# Mutating a nanobody against a DUF4440 domain-containing protein

The nanobody covers a largely helical patch on a DUF4440 domain-containing protein from Pseudomonadota. Leucines and alanines give this surface a hydrophobic character, with polar and charged residues alongside.

Target sequence: MPSHVETLIALECSLHEPQIRCSAERLGARLHEQFREFGRSGAVYNRLSILAQVANADVQPTIWAQDFALETLSDDLALLTYRSAHIDQNGQLHRHTNRSSLWQWTDDGWQMRFHQGTPTEAFEKKTTEIGPHCVNGLT

Starting nanobody: QVQLVESGGGLVQAGGSLRLSCAASGSDVSKLSFGWYRQAPGKQRELVAAIFTSGFAAYADSVKGRFTLSRDNAKNTVYLQMNSLKPEDTAVYYCNVLFSDDYWGQGTQVTVSS

Backbone model:
């Protein structure tokens, strides 16, 4: 059902926002109890350890995300893939990453069940007119 | 420099309760985020509970519903209330500031017999 794509993109992008990422309570509300993550470095996180890591964050980079694709796997399970990068002071992209998120519908709404980031080659930054994207820190 | 002292461990039968204490000196506990970690023999130290400056607490799935973190600012102390204890909870328990990289105390032993 296409009704979920805009919702899940919005939820994914909200996790890049400083006001969400600096709040363990707000971030925790979007993470499934059994959440796991394989980070860009190969580090493994669970819900509690990812929340602890976010609590140490002082200054957050501006995160650019584009090329979102959603695949509904079942009534309560969706796979969201996209590419992300950090935007530096000069507007240039670095830390280019292929991203996948597994979102699960629960009694508490959509919660991220799994996330993985894998380093990738540089890609061209797209404008709004090319396809779905988000940039934290613009709102 | 923050100094942390864990206490309150002991031997308890399965189903029992213990309250661990983490007494802090050198800093105000209300301004720090804390974690309780545990390490069983032959295993890595794992974070089991965290309390943030906002008062929000989060727990590992294996202890959620049984363990409760709290903070007493008047006593400059963080507590871990451990209920419905199981033999697999047997470990040395440590507290630490989540932002700190050097402040591991001796820990406090919790042994849960079946």
């Amino acid at each position: 059902m296409p009704s979920h794509v805009e919702t899940l993109i919005a939820l994914e992008c909200s996790l890049h926002e400083p006001q969400i990422r600096c709040s363990a309570e707000r971030l925790g509300a979007r993470l499934h109890e059994q959440f796991r993550e394989f980070g860009r470095s190969g580090a493994v996180y669970n819900r509690l350890s990812i929340l602890a890591q976010v609590a140490n964050a002082d200054v957050q980079p501006t995160i650019w995300a584009q090329d979102f694709a959603l695949e509904t796997l079942s009534d309560d399970l969706a796979l969201l893939t996209y590419r992300s990068a950090h935007i530096d002071q000069n507007g240039q992209l670095h830390r280019h990453t292929n991203r996948s998120s597994l979102w699960q519908w629960t009694d508490d709404g959509w919660q991220m069940r799994f996330h993985q980031g894998t380093p990738t080659e540089a890609f061209e930054k797209k404008t709004t007119e090319i396809g779905p994207h988000c940039v934290n820190g613009l709102t | 420099q923050v100094q942390l002292v864990e206490s309150g461990g002991g031997l308890v039968q399965a189903g029992g309760s213990l309250r661990l204490s983490c007494a802090a000196s050198g800093s105000d506990v209300s301004k720090l985020s804390f974690g309780w970690y545990r390490q069983a023999p032959g295993k890595q130290r794992e974070l089991v509970a965290a309390i943030f400056t906002s008062g929000f607490a989060a727990y590992a799935d294996s202890v959620k519903g049984r363990f409760t973190l709290s903070r007493d600012n008047a006593k400059n102390t963080v507590y871990l209330q451990m209920n419905s204890l199981k033999p697999e909870d047997t470990a040395v328990y440590y507290c630490n500031v989540l932002f700190s990289d050097d402040y591991w105390g001796q820990g406090t032993q919790v042994t849960v017999s079946s």

Numbering runs sequentially along each chain and follows no antibody scheme. Every structure and binding effect described here is a computational prediction, with nothing measured. Each candidate is made from, and compared with, the best design so far, called the parent sequence.

## Ala58Arg and Leu98Tyr

Q: How does Ala58Arg in CDR2 fare with Leu98Tyr in CDR3?

A: The candidate ranks worse. In the parent sequence, Ala58 grazes target Arg47, Leu48 and Leu51, while Leu98 rests against target Ala52. The candidate cannot be placed reliably, so crowding, or repulsion from Arg47, is only a possibility.

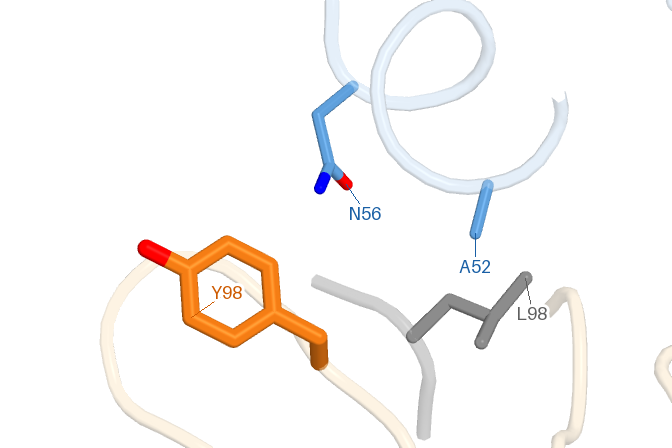
Leu98Tyr is overlaid on the earlier pose, with the old side chain gray, the new one orange, and target Ala52 and Asn56 blue. Throughout, dashed lines are the polar contacts of just the one model drawn; the text goes by what most predictions agree on, which may be fewer bonds.

## Tyr59Lys and Leu98Ala

Q: What follows from Tyr59Lys in CDR2 with Leu98Ala?

A: Predicted affinity decreases, and the binding geometry is uncertain. Alanine may fall short of target Ala52, while lysine replaces a ring that brushes target Leu48. Either could matter.

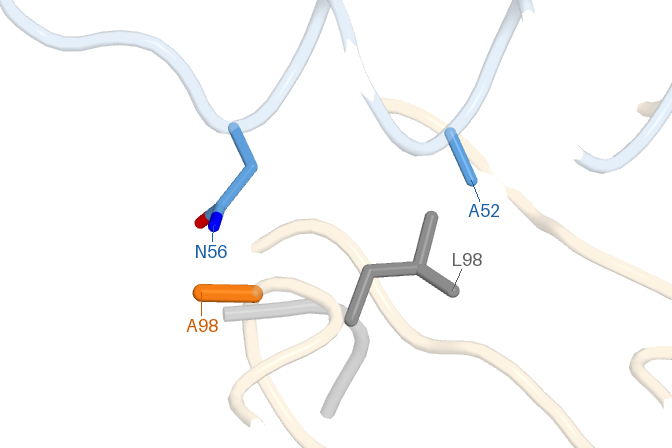
Leu98Ala is shown with target Ala52 and Asn56.

## Ser33Asn and Ser100Gly

Q: What do Ser33Asn in CDR1 and Ser100Gly in CDR3 do?

A: The pair ranks better and is carried forward. Neither serine has a steady target contact, nor does Gly100, but the longer Asn33 hydrogen-bonds to target Asn56. That bond may help, as may glycine's backbone freedom.

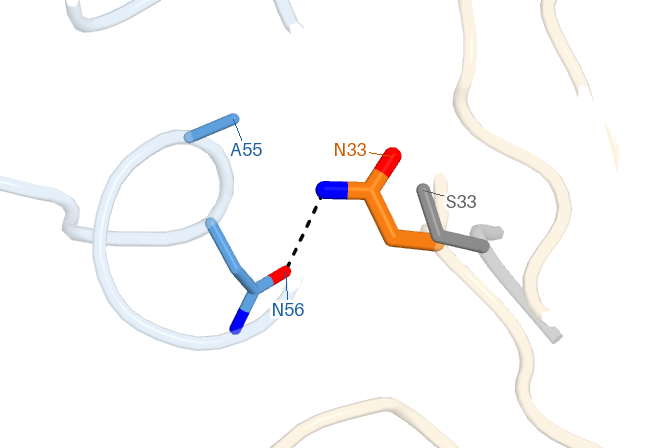
Ser33Asn is shown with target Ala55 and Asn56.

## Phe52Leu

Q: How does Phe52Leu in CDR2 compare?

A: It ranks far lower, with no dependable placement. Phe52 lies against target Ala24, Leu51 and Ala52. Leucine is also hydrophobic, so the ring's breadth probably matters.

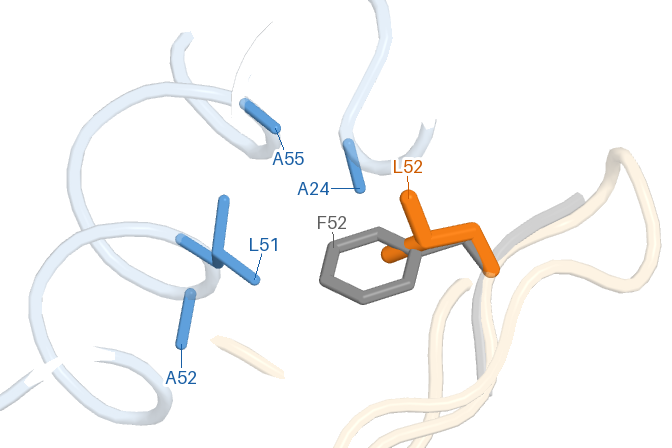
Phe52Leu is overlaid on the earlier pose near target Ala24, Leu51, Ala52 and Ala55.

## Phe52Gly

Q: What is the effect of Phe52Gly?

A: Predicted affinity decreases sharply, and no clear binding mode emerges. Removing the side chain presumably leaves the same hydrophobic patch uncovered.

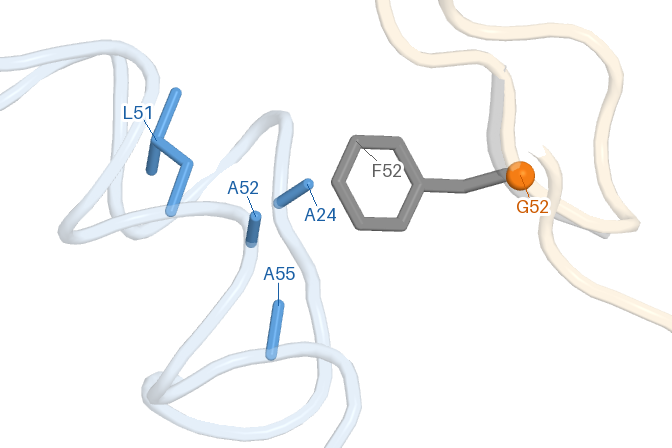
Phe52Gly is overlaid on the earlier pose near target Ala24, Leu51, Ala52 and Ala55.

## Phe52Leu and Phe56Tyr

Q: Where does the CDR2 pair Phe52Leu and Phe56Tyr rank?

A: Far lower, and its contacts are uncertain. Phe56 normally sits against target Ala24 and Glu25. Since Phe52Leu alone causes a large drop, the effect of tyrosine's added hydroxyl remains unknown.

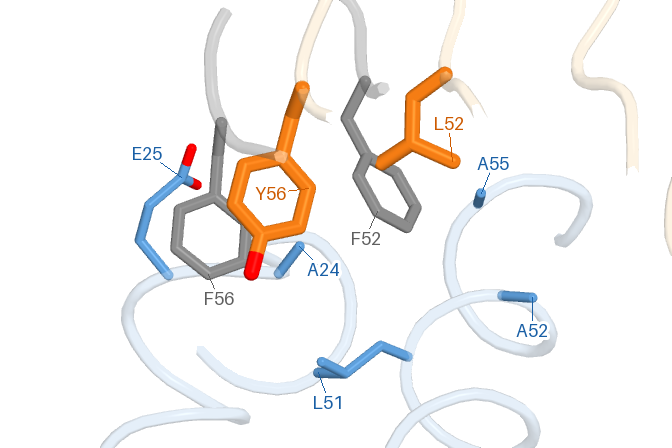
Phe52Leu and Phe56Tyr are shown with target Ala24, Glu25, Leu51, Ala52 and Ala55.

## Phe56Leu and Ala58Ile

Q: What happens with Phe56Leu and Ala58Ile?

A: The candidate ranks far worse and yields no trustworthy complex. It may miss the ring against target Ala24 and Glu25, or the branched isoleucine may crowd target Leu48 and Leu51.

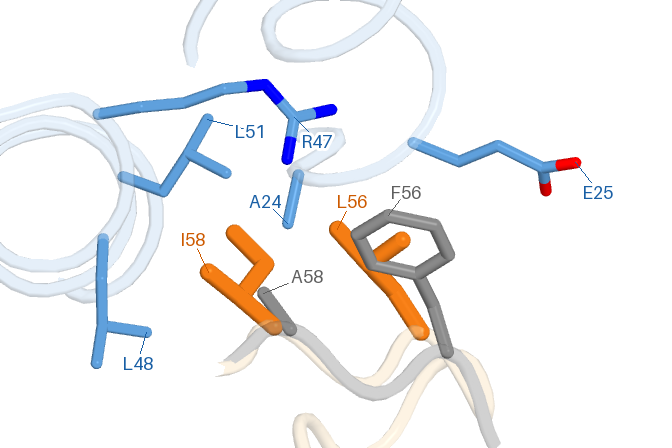
Phe56Leu and Ala58Ile are overlaid on the earlier pose near target Ala24, Glu25, Leu48 and Leu51.

## Ala58Tyr and Tyr59Asn

Q: How do Ala58Tyr and Tyr59Asn fare together?

A: They rank much lower, leaving the geometry unresolved. Both original residues only skim target Leu48, and Ala58 also skims Leu51. Light contact need not mean room for a ring, although losing Tyr59 could also contribute.

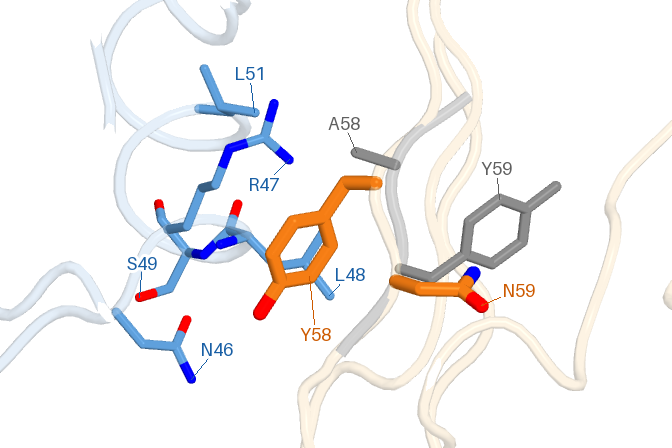
Ala58Tyr and Tyr59Asn are overlaid on the earlier pose near target Arg47, Leu48 and Leu51.

## Leu98Pro and Phe99Trp

Q: What comes of Leu98Pro and Phe99Trp in CDR3?

A: Predicted affinity decreases greatly. In the parent sequence, Leu98 meets target Ala52 and makes a backbone hydrogen bond to Asn56, while Phe99 covers target Ala52, Gln53 and Asn56. The new contacts are unclear, but proline could distort the loop and tryptophan could be too bulky.

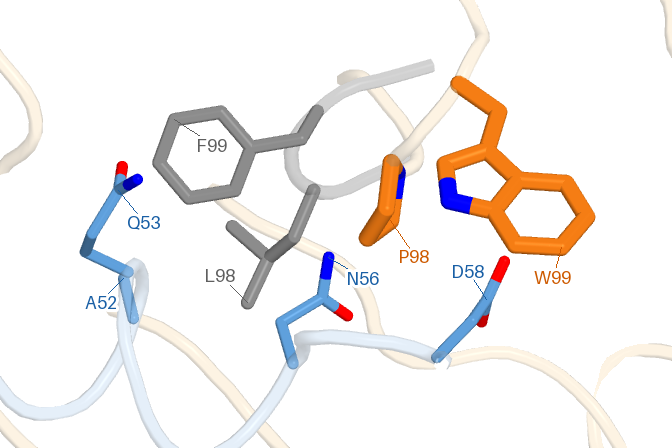
Leu98Pro and Phe99Trp are overlaid on the earlier pose near target Ala52, Gln53, Asn56 and Asp58.

## Phe52Trp

Q: What is the effect of Phe52Trp?

A: Predicted affinity increases, and Trp52 joins the parent sequence. It keeps target Ala24 and Leu51, trades Ala52 for Ala55, and hydrogen-bonds to the Ala55 backbone. Tryptophan offers a broader ring and an NH donor that phenylalanine lacks, which plausibly explains the gain.

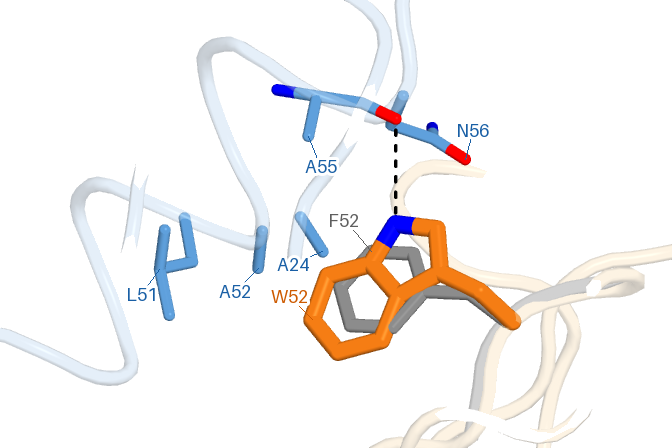
Phe52Trp is shown with target Ala24, Leu51, Ala52, Ala55 and Asn56.

## Asn33Ser and Phe34Val

Q: Where does the CDR1 pair Asn33Ser and Phe34Val rank?

A: Higher, so both mutations are kept. Restoring serine removes a hydrogen bond to target Asn56, and neither residue at position 34 steadily touches the target. Binder Leu98 also loses its hydrogen bond and packing with Asn56, while Phe99 exchanges target Gln53 for Ala55. These contacts do not explain the improvement.

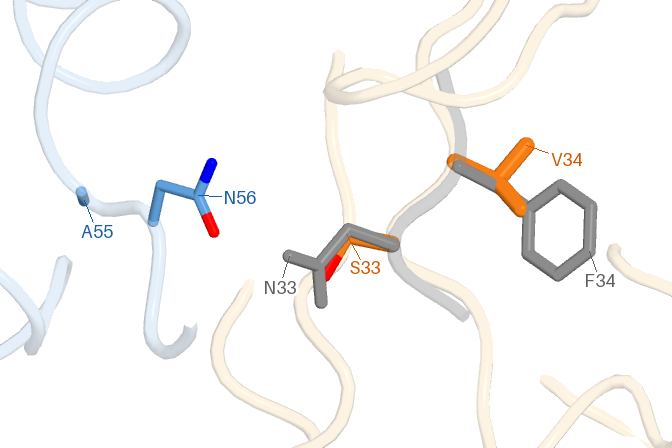
Asn33Ser and Phe34Val are shown with target Ala55 and Asn56.

## Ala50Trp and Tyr59Phe

Q: What do Ala50Trp and Tyr59Phe in CDR2 do?

A: The candidate ranks far worse and cannot be positioned with confidence. Both original residues lightly touch target Leu48. Tryptophan adds considerable bulk and may collide there, whereas phenylalanine only removes a hydroxyl.

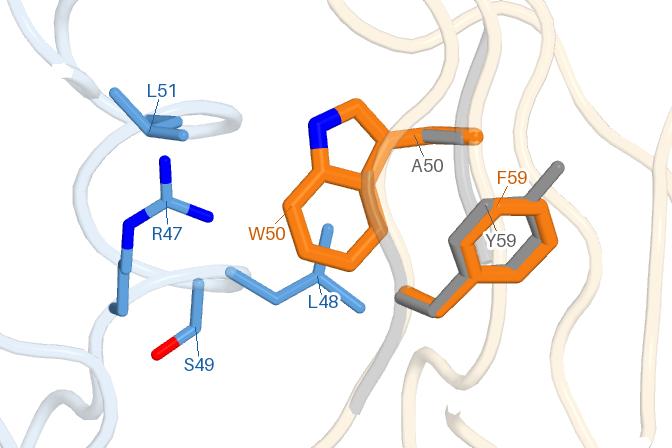
Ala50Trp and Tyr59Phe are overlaid on the earlier pose near target Arg47, Leu48, Ser49 and Leu51.

## Leu98Phe

Q: How does Leu98Phe compare?

A: It ranks much lower, without a reliable binding mode. Leucine fits against target Ala52, where a larger, rigid ring may not. Hydrophobicity alone seems insufficient.

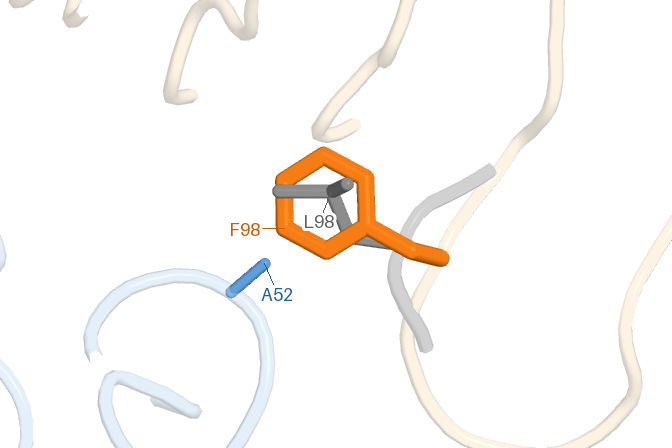
Leu98Phe is overlaid on the earlier pose near target Ala52.

## Tyr59Phe

Q: What happens with Tyr59Phe alone?

A: The ranking is essentially unchanged, and the parent sequence keeps Tyr59. Either ring just brushes target Leu48, so the hydroxyl appears dispensable. This points to Ala50Trp as the likely cause of the drop when the two are paired.

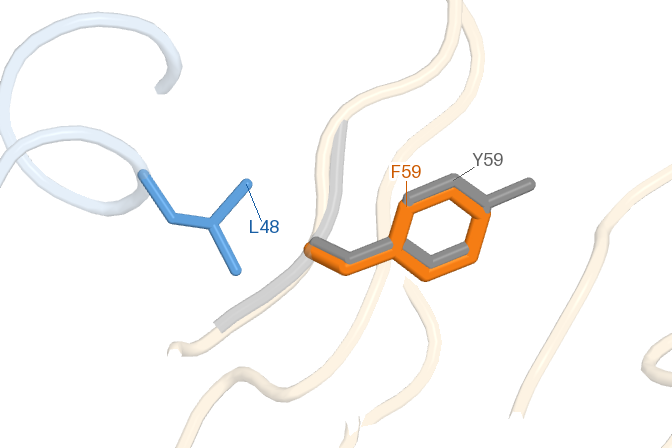
Tyr59Phe is shown with target Leu48.

## Phe56Leu and Phe99Tyr

Q: What follows from Phe56Leu with Phe99Tyr?

A: Predicted affinity decreases steeply, and the complex is poorly defined. One mutation removes the ring beside target Ala24 and Glu25. The other adds a hydroxyl, potentially costly to bury, near target Ala52, Ala55 and Asn56. Their effects cannot be separated.

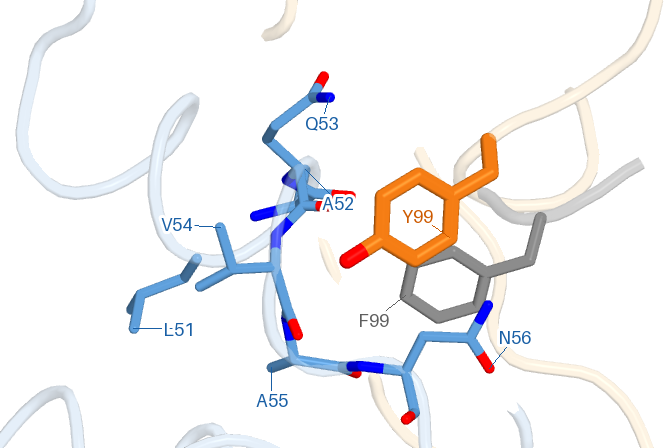
Phe99Tyr is overlaid on the earlier pose near target Leu51 through Asn56.

## Asp28Pro and Ala50Trp

Q: How does Asp28Pro in CDR1 fare with Ala50Trp?

A: The pair ranks far lower, with no dependable placement. Asp28 has no lasting target contact. Crowding of target Leu48 by Trp50 is again plausible, though proline might also reshape CDR1.

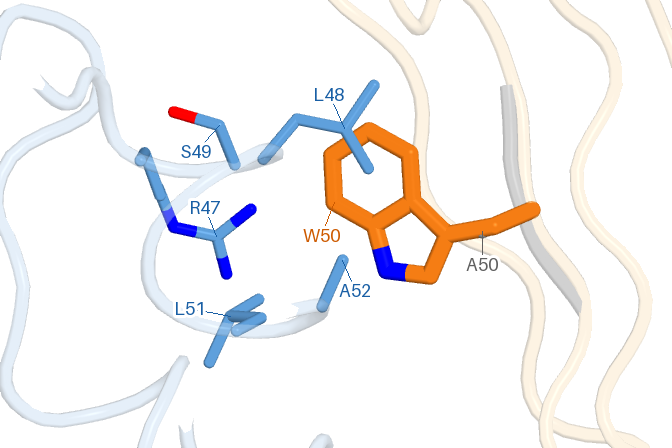
Ala50Trp is overlaid on the earlier pose near target Arg47, Leu48, Leu51 and Ala52.

## Trp52Phe and Phe99Arg

Q: What comes of Trp52Phe and Phe99Arg?

A: This candidate ranks worse. Phe52 contacts target Ala24, Leu51, Ala52 and Ala55 but lacks tryptophan's hydrogen bond. Arg99 forms a salt bridge with target Asp58 in place of packing against Ala52, Ala55 and Asn56. The charge pair apparently does not offset the combined losses.

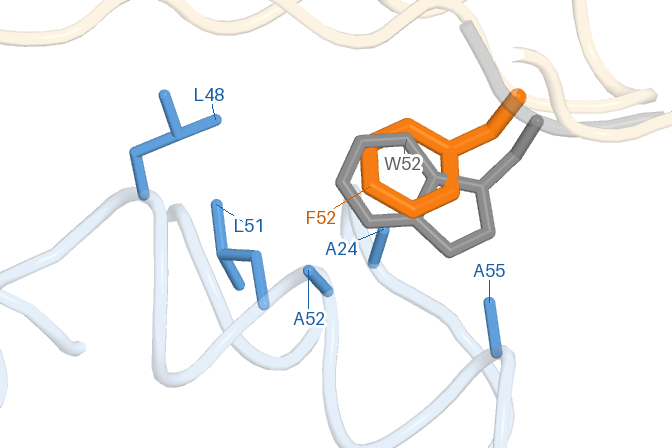
Trp52Phe is shown with target Ala24, Leu48, Leu51, Ala52 and Ala55.

## Phe34Val, Phe52Trp and Ser100Gly together

The best design carries these mutations, with Ser33 restored. It ranks far better than the starting nanobody, and its predicted interface is moderately confident.

Final sequence: QVQLVESGGGLVQAGGSLRLSCAASGSDVSKLSVGWYRQAPGKQRELVAAIWTSGFAAYADSVKGRFTLSRDNAKNTVYLQMNSLKPEDTAVYYCNVLFGDDYWGQGTQVTVSS

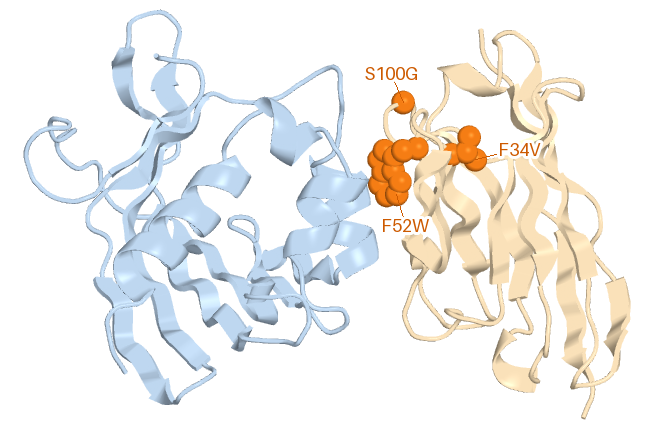
The final complex shows the target in pale blue and the binder in pale orange, with side chains that differ from the start as orange spheres.

The predictions favor closely fitted hydrophobic side chains over this target's alanines and leucines. Binder position 52 gives the clearest lesson: tryptophan, with its bond to the target Ala55 backbone, outranks phenylalanine, while leucine and glycine fall far behind. Position 98 strongly prefers leucine to phenylalanine against target Ala52. Phe56 and Phe99 supply further aromatic packing and appear worth keeping, although their replacements occur only in pairs.

In the binder framework, Leu47 meets target Leu48 and Lys64 forms a salt bridge with target Glu33. Binder Asp61 and Lys64 also lie near like charges, target Glu33 and Arg47 respectively, but no candidate tests these positions. Val34 and Gly100 each arrive with another mutation, so neither earns individual credit.

The predictions also favor keeping binder positions 50 and 58 small, and they accept tyrosine or phenylalanine at 59. They argue against adding bulk beside target Leu48, losing the ring at binder position 52, or assuming that a new polar contact will repay lost packing.